Student: A tryptophan sits on a strand at this site, beside a helix. The target is a capsular biosynthesis protein from Pseudomonadota: MKRIIIDLDDTITVADSSKHYSEVEPRNDVIVKIREYKALGFEIAIHSSRNMKTHQSSVGKITAQTVPIITKWLEKHSVPFDEIWIGKPWCGEEGFYVDDKSIRPKEFVEKTYQEILEVINDR

The starting design is a 92-residue minibinder: DDDDYEATLYLKGGKRIPIDFDDKEDLLDFIRAMARLHKKQGKSYTLNVKDLEDIEEDEEEDDEDYEDYDFDGDYAVEVTLNGKVAALFKSN

The predicted pose of the binder on its target:
């Protein structure tokens, strides 16, 4: 199975607190890479922590509020996607994710698939 | 297979997007929020689960958190609870 699980905000979008989520600018270099991987047979899953900052609403309610905005934005910018996962835990202002399968957006853009596999496998 | 809490979003062009929930309460909250949004906008929906009786509480229909965007064009959302259709939402 070939699958990419990719963050949305500040990965596919340009994060901008002065804009509504429907109006944020795309990161076109990331989107080009997503299209390339889709053409290679990868499934594309969007995994977002959007609106998880407060934890005052359930994942179900957040999903209903966000999925229309996300799908409309992705279609507007011709981003291929096969799945959407809401409810990614937010790290907080000073936190970060640790995962043996993860890379940074800059690496995704700048590296070939084989180079990424070399980074992930660390052998 | 009795632990499936799933919604399927059907978009224009035959695009089919699965949405999975970790537990039943997240699924029910999704159904409640979707029902309130569709009710507020005069759009069609069908509920097939008994656990959703509190959706008929009119005091909460002025919740401004539900002012977000409609999906563009024709869509449908089918919600499945343990293999059985629990709700359907349609654009018209």
């Amino acid at each position: 199975m070939k699958r990419i699980i990719i963050d949305l905000d500040d990965t596919i979008t340009v994060a901008d607190s002065s804009k509504h989520y429907s109006e944020v600018e795309p990161r076109n270099d990331v989107i080009v890479k997503i299209r390339e991987y889709k053409a290679l047979g990868f499934e594309i899953a969007i995994h977002s922590s959007r609106n998880m900052k407060t934890h005052q609403s359930s994942v179900g309610k957040i999903t209903a509020q966000t999925v229309p905005i996300i799908t409309k934005w992705l279609e507007k910018h011709s981003v291929p996607f096969d799945e959407i996962w809401i409810g990614k835990p937010w790290c907080g202002e000073e936190g970060f994710y640790v995962d043996d399968k993860s890379i940074r957006p800059k690496e995704f853009v700048e590296k070939t698939y084989q180079e990424i596999l070399e980074v992930i496998n660390d052998r | 297979d009795d632990d499936d809490y799933e919604a399927t979003l059907y978009l224009k062009g035959g695009k089919r997007i699965p949405i999975d929930f970790d537990d039943k309460e997240d699924l029910l909250d999704f159904i409640r929020a979707m029902a309130r949004l569709h009710k507020k906008q005069g759009k069609s929906y069908t509920l097939n689960v008994k656990d959703l009786e509190d959706i008929e509480e009119d005091e909460e229909e002025d919740d401004e958190d539900y002012e977000d965007y409609d999906f563009d064009g024709d869509y449908a959302v089918e919600v499945t609870l343990n293999g059985k259709v629990a709700a359907l939402f349609k654009s018209n």

Tutor: That tryptophan is the target's W85. The binder lays its second strand near the target's F81 to I84, while its first helix and a long loop meet the target's S58 to K72. All structures and binding verdicts here come from computation, with nothing measured.

Student: Does binding get worse or better with D65S in the binder?

Tutor: Most likely neither, so the start remains the baseline. This loop aspartate hydrogen-bonds through its backbone to the target's Q65. Serine only grazes Q65, suggesting that the bond is dispensable.

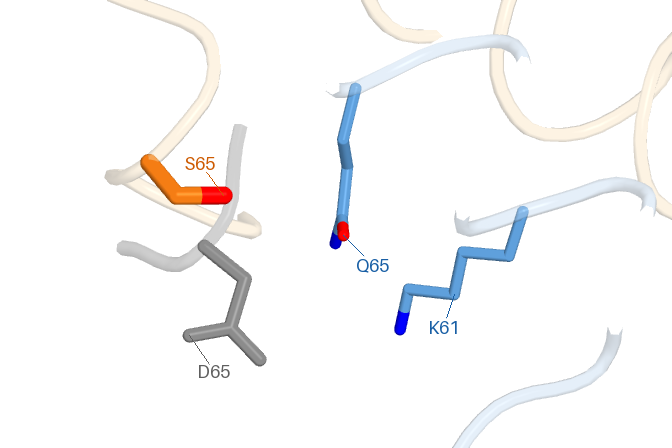
D65S near the target's K61 and Q65, with the old side chain gray, the new one orange and target residues blue. Throughout, dashed lines are the polar contacts of just the one model drawn; the description keeps to bonds found in a majority of the models.

Student: Does F30I sacrifice binding strength?

Tutor: Yes, predicted strength drops. From the binder's first helix, F30 rests against the target's G60, T63 and A64. Isoleucine yields no reliable pose. Such small target residues probably leave room that a broad ring fills better than a shorter, branched side chain.

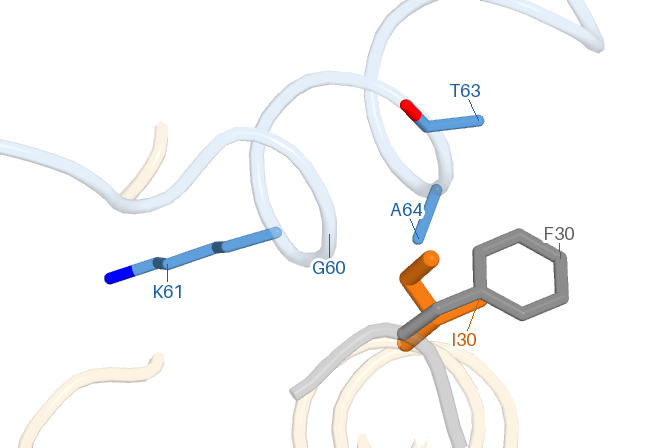
F30I, laid onto the baseline pose, with the target's G60, T63 and A64.

Student: Is L11D worth pursuing?

Tutor: No, it is predicted to bind worse. L11, on the binder's first strand, touches the target's T71, and with aspartate the binding position becomes uncertain. A charge may be costly in this nonpolar contact, or may unsettle the binder's own fold.

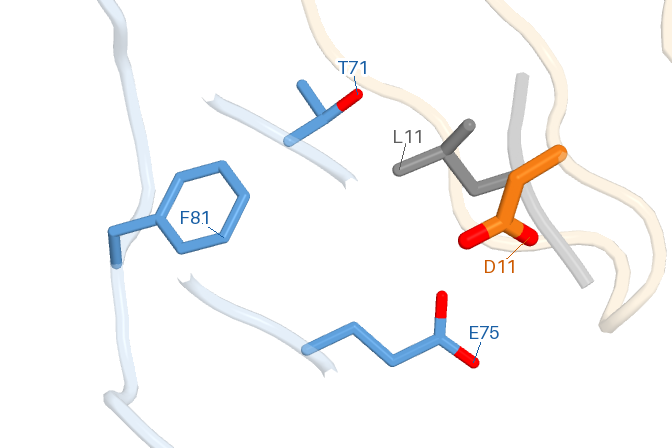
L11D with the target's T71, E75 and F81.

Student: Is binding worse or better with I17Q?

Tutor: Much worse, most likely. I17, on the binder's second strand, nestles against the target's F81, D82, E83 and I84. Glutamine gives no dependable pose. I infer that this spot needs a hydrophobic side chain, and a polar amide is a poor substitute.

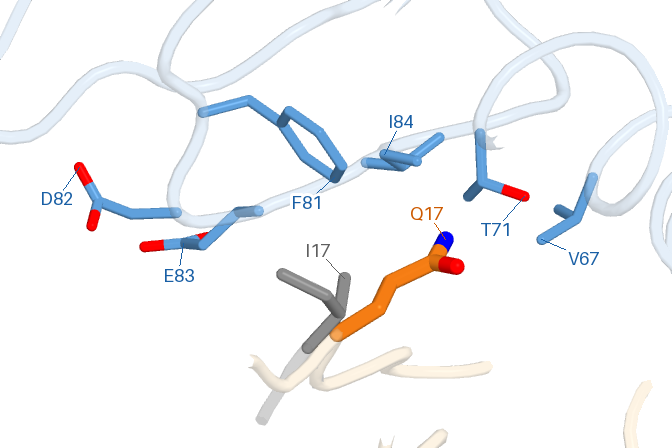
I17Q, laid onto the baseline pose, with the target's V67, T71 and F81 to I84.

Student: Does F71R cost binding strength?

Tutor: No, predicted strength is preserved. The loop phenylalanine covers the target's V67, P68 and T71. Arginine keeps only P68 but forms a salt bridge with the target's E75, while the binder's L9 picks up the target's T71. Gains and losses seem to cancel, and the baseline stays.

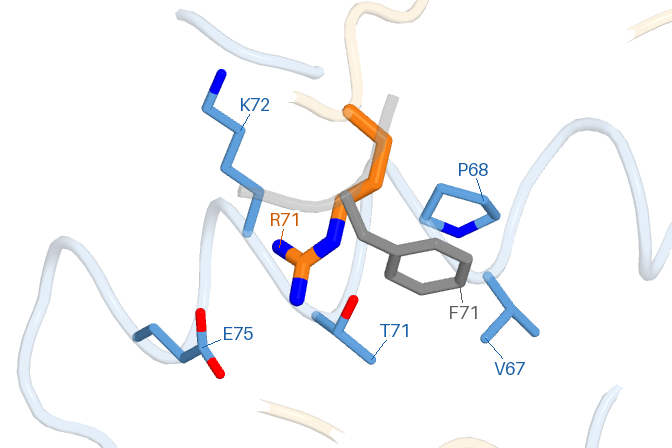
F71R with the target's V67, P68, T71 and E75.

Student: Is D68N worth pursuing?

Tutor: Not for binding, which is predicted to stay level. Neither residue makes lasting contact with the target from this loop position, so removing the charge appears to matter little.

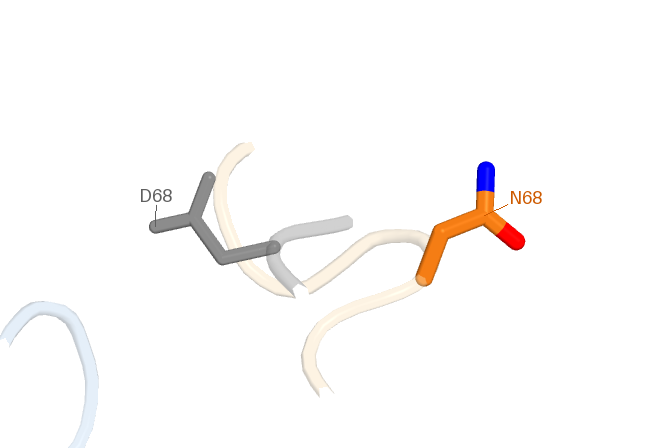
D68N, with the old binder laid onto the new pose and no target residue close enough to draw.

Student: Which way does binding go with D29H?

Tutor: Down, most likely. D29, in the binder's first helix, hydrogen-bonds to the target's S58 and lies against S58 and G60. Histidine leaves the pose unresolved. A compact carboxylate suits a serine partner, and the bulkier ring may not reproduce that geometry.

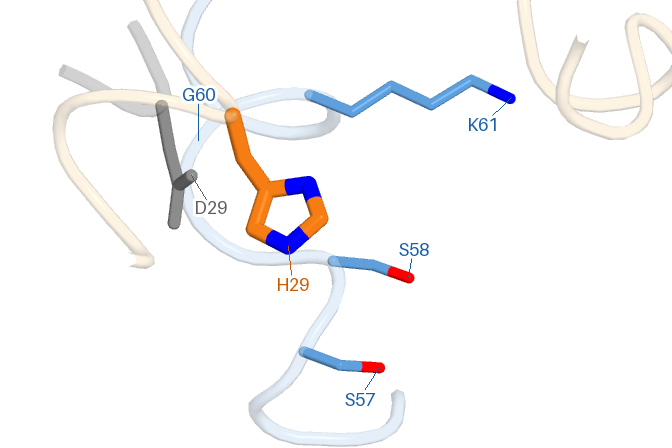
D29H with the target's S57, S58, G60 and K61.

Student: Does M34L give up any strength?

Tutor: No, modelled strength holds. Methionine and leucine both reach the target's A64 from the binder's first helix, and either hydrophobic side chain seems adequate against that methyl group. The baseline keeps methionine.

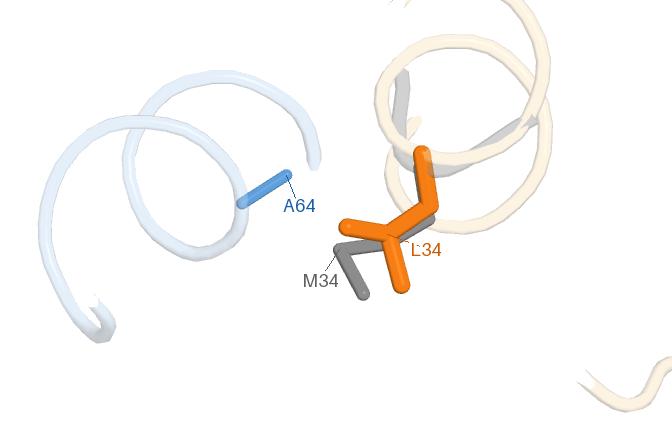
M34L with the target's A64.

Student: Is P18F worth pursuing?

Tutor: Yes, it is predicted to bind far better, and it becomes the baseline. Proline, on the binder's second strand, touches only the target's E83. Phenylalanine lies against both E83 and W85, and its backbone hydrogen-bonds with the target's I84 and I86.

The binder's R16 also gains backbone bonds to the target's D82 and I84, plus a salt bridge with E83. In exchange, the binder's L11 leaves the target's T71, I17 leaves F81, and K15 loses its hydrogen bond to F81.

Proline has no backbone NH to donate, so replacing it probably lets the two strands pair as a sheet. The ring against W85 may help too, but this variant cannot separate the two effects.

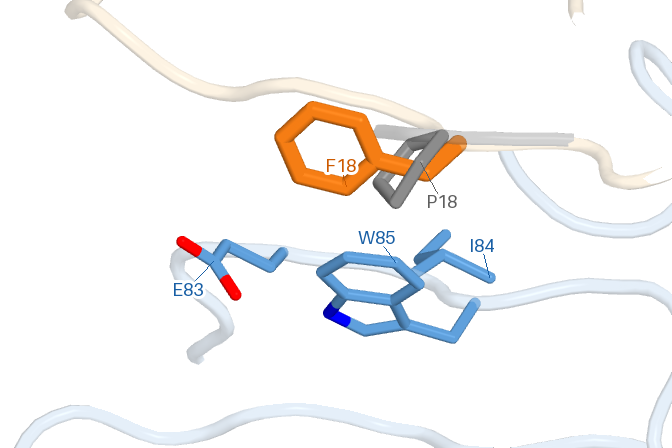
P18F, with the old binder laid onto the new pose, beside the target's E83, I84 and W85.

Student: Does I19L make binding worse or better?

Tutor: Most likely neither, so it isn't kept. The strand isoleucine touches the target's T63 and I86, and leucine adds V67. The binder's Y66 gains contact with the target's K61, while D29 stops packing against S58. Both hydrophobic shapes appear to fit.

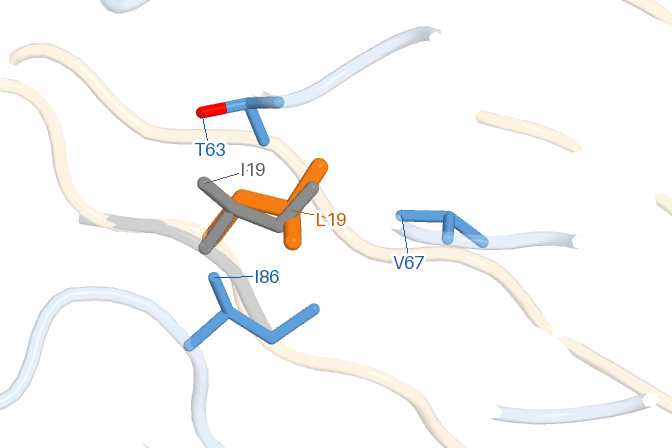
I19L with the target's T63, V67 and I86.

Student: Does T80S sacrifice strength?

Tutor: No, computed strength is preserved. On the binder's fourth strand, neither threonine nor serine consistently meets the target, so the lost methyl group has no evident role in the interface.

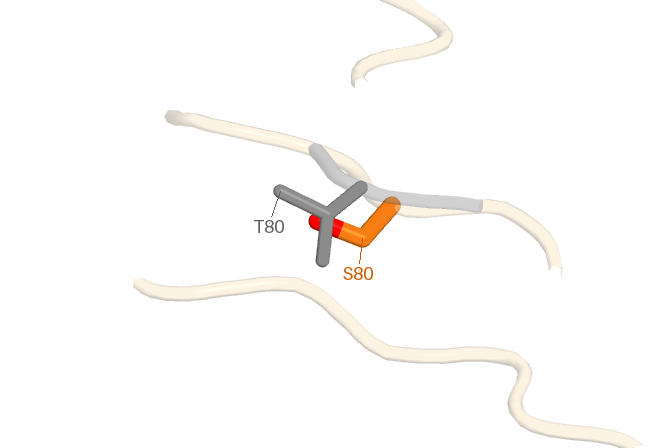
T80S, with no target residue close enough to draw.

Student: Is F71Y worth pursuing?

Tutor: Yes, it is predicted to bind better, and it joins P18F in the baseline. Phenylalanine by now touches the target's V67 and P68. Tyrosine keeps both, adds A64 and hydrogen-bonds to the backbone of A64. The binder's Y69 also gains the target's Q65.

Arginine earlier traded packing for a polar contact and broke even. Tyrosine probably does better because its hydroxyl adds a polar contact while the ring keeps its packing.

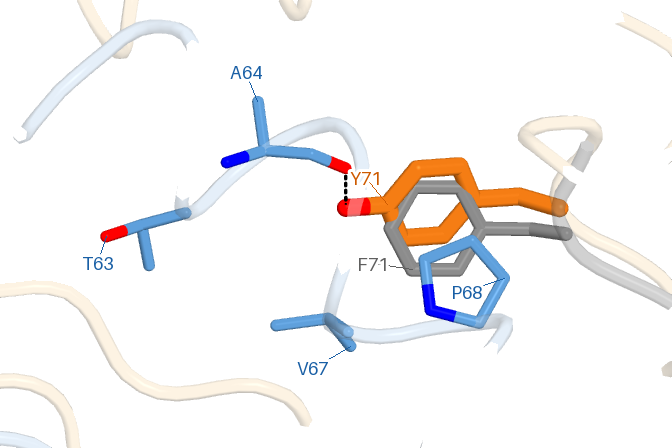
F71Y with the target's T63, A64, V67 and P68.

Student: Is binding worse or better with D3E?

Tutor: Most likely neither. This loop position near the binder's N-terminus has no stable contact with the target, with either aspartate or the longer glutamate.

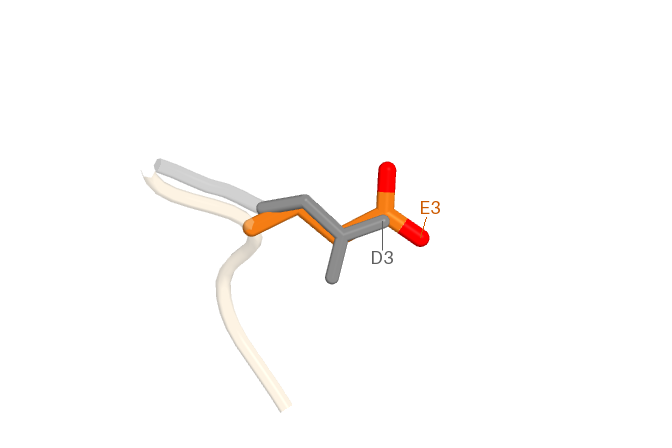
D3E, with no target residue close enough to draw.

Student: Does T80R cost any strength?

Tutor: No, it is expected to hold steady. Like threonine and serine, even a long, positively charged arginine finds no regular partner on the target from this strand.

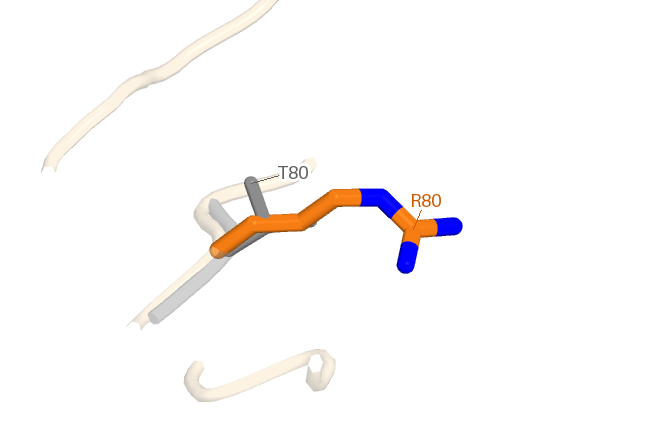
T80R, with no target residue close enough to draw.

Student: Is D65P worth pursuing?

Tutor: Not for binding, as the prediction is about the same. In this baseline the binder's D65 no longer holds on to the target, and neither does proline. The loop apparently tolerates a stiffer backbone here.

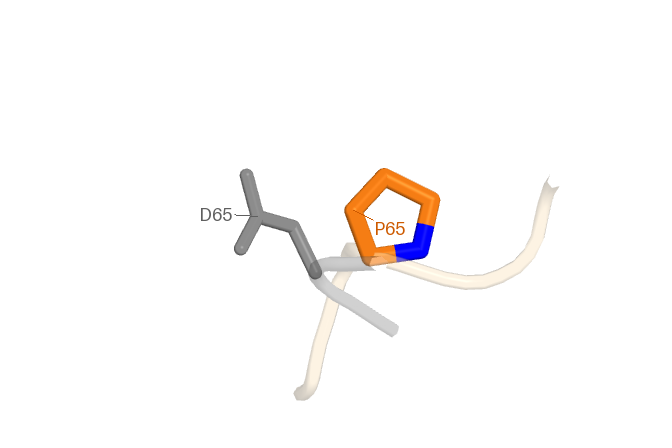
D65P, with no target residue close enough to draw.

Student: Does binding get worse or better with I17R?

Tutor: Far worse, most likely. The binder's I17 now sits against the target's I84 and I86. Arginine instead touches the target's F81 and hydrogen-bonds to its backbone, and the pose shifts.

The strand pairing slips, so the binder's F18 bonds with the target's D82, and the binder's D20 with I84. That puts D20 near the target's E83, a like charge. The binder's R16 loses its backbone bond to D82 and its salt bridge, and K15 leaves F81. Together with the glutamine result, this suggests that a hydrophobic residue at 17 holds the strand in place.

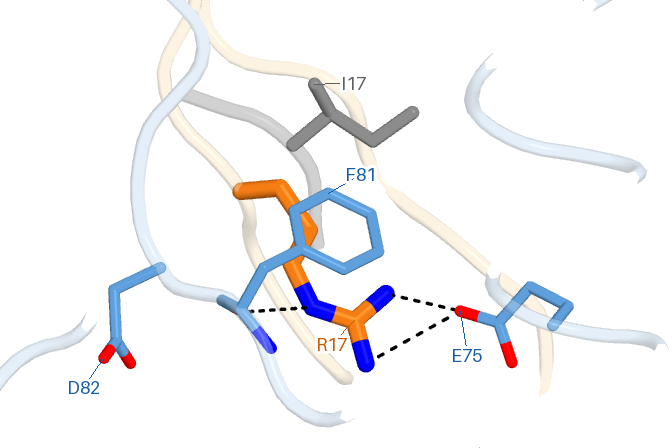
I17R, with the old binder laid onto the new pose, beside the target's E75, F81 and D82.

Student: Does D70S sacrifice binding strength?

Tutor: No, predicted strength is preserved, and the baseline stands. The loop aspartate hydrogen-bonds through its backbone to the target's K72. Serine keeps that bond and adds another to K72. The contacts don't explain why this brings no gain.

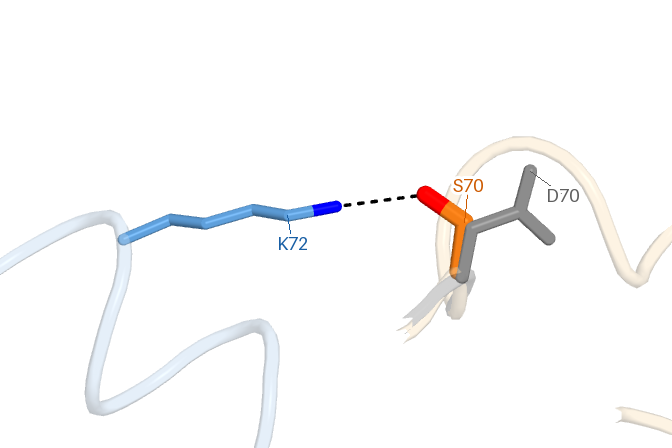
D70S with the target's K72.

Student: Which design is best overall?

Tutor: The one carrying P18F and F71Y, with a confidently modelled interface and far better predicted binding than the start. Its sequence is: DDDDYEATLYLKGGKRIFIDFDDKEDLLDFIRAMARLHKKQGKSYTLNVKDLEDIEEDEEEDDEDYEDYDYDGDYAVEVTLNGKVAALFKSN

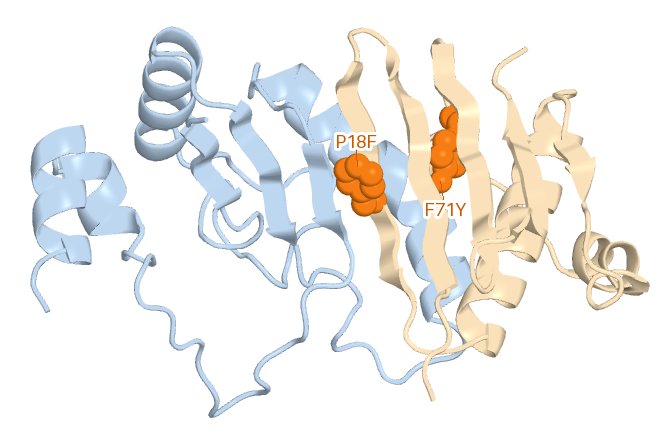
The final complex, with the target pale blue, the binder pale orange and the side chains that differ from the start as orange spheres.

Student: What does this target want from a binder?

Tutor: The predictions favor a strand that pairs with the target's D82, I84 and I86 through the backbones of binder positions 16, 18 and 20. They favor isoleucine at 17, phenylalanine at 18 against the target's W85, and isoleucine or leucine at 19. The binder's R16 complements the target's E83, though no variant tests it.

Along the target's helix, they favor aspartate at binder position 29 for S58, an aromatic ring at 30 over G60, T63 and A64, and methionine or leucine at 34. Tyrosine at 71 both covers the target's V67 and P68 and bonds to the backbone of A64. Binder positions 3, 65, 68, 70 and 80 tolerate the changes tried.

The predictions argue against proline at 18, polar or charged side chains at 17 and, judging from the starting design, aspartate at 11, histidine at 29 and isoleucine at 30.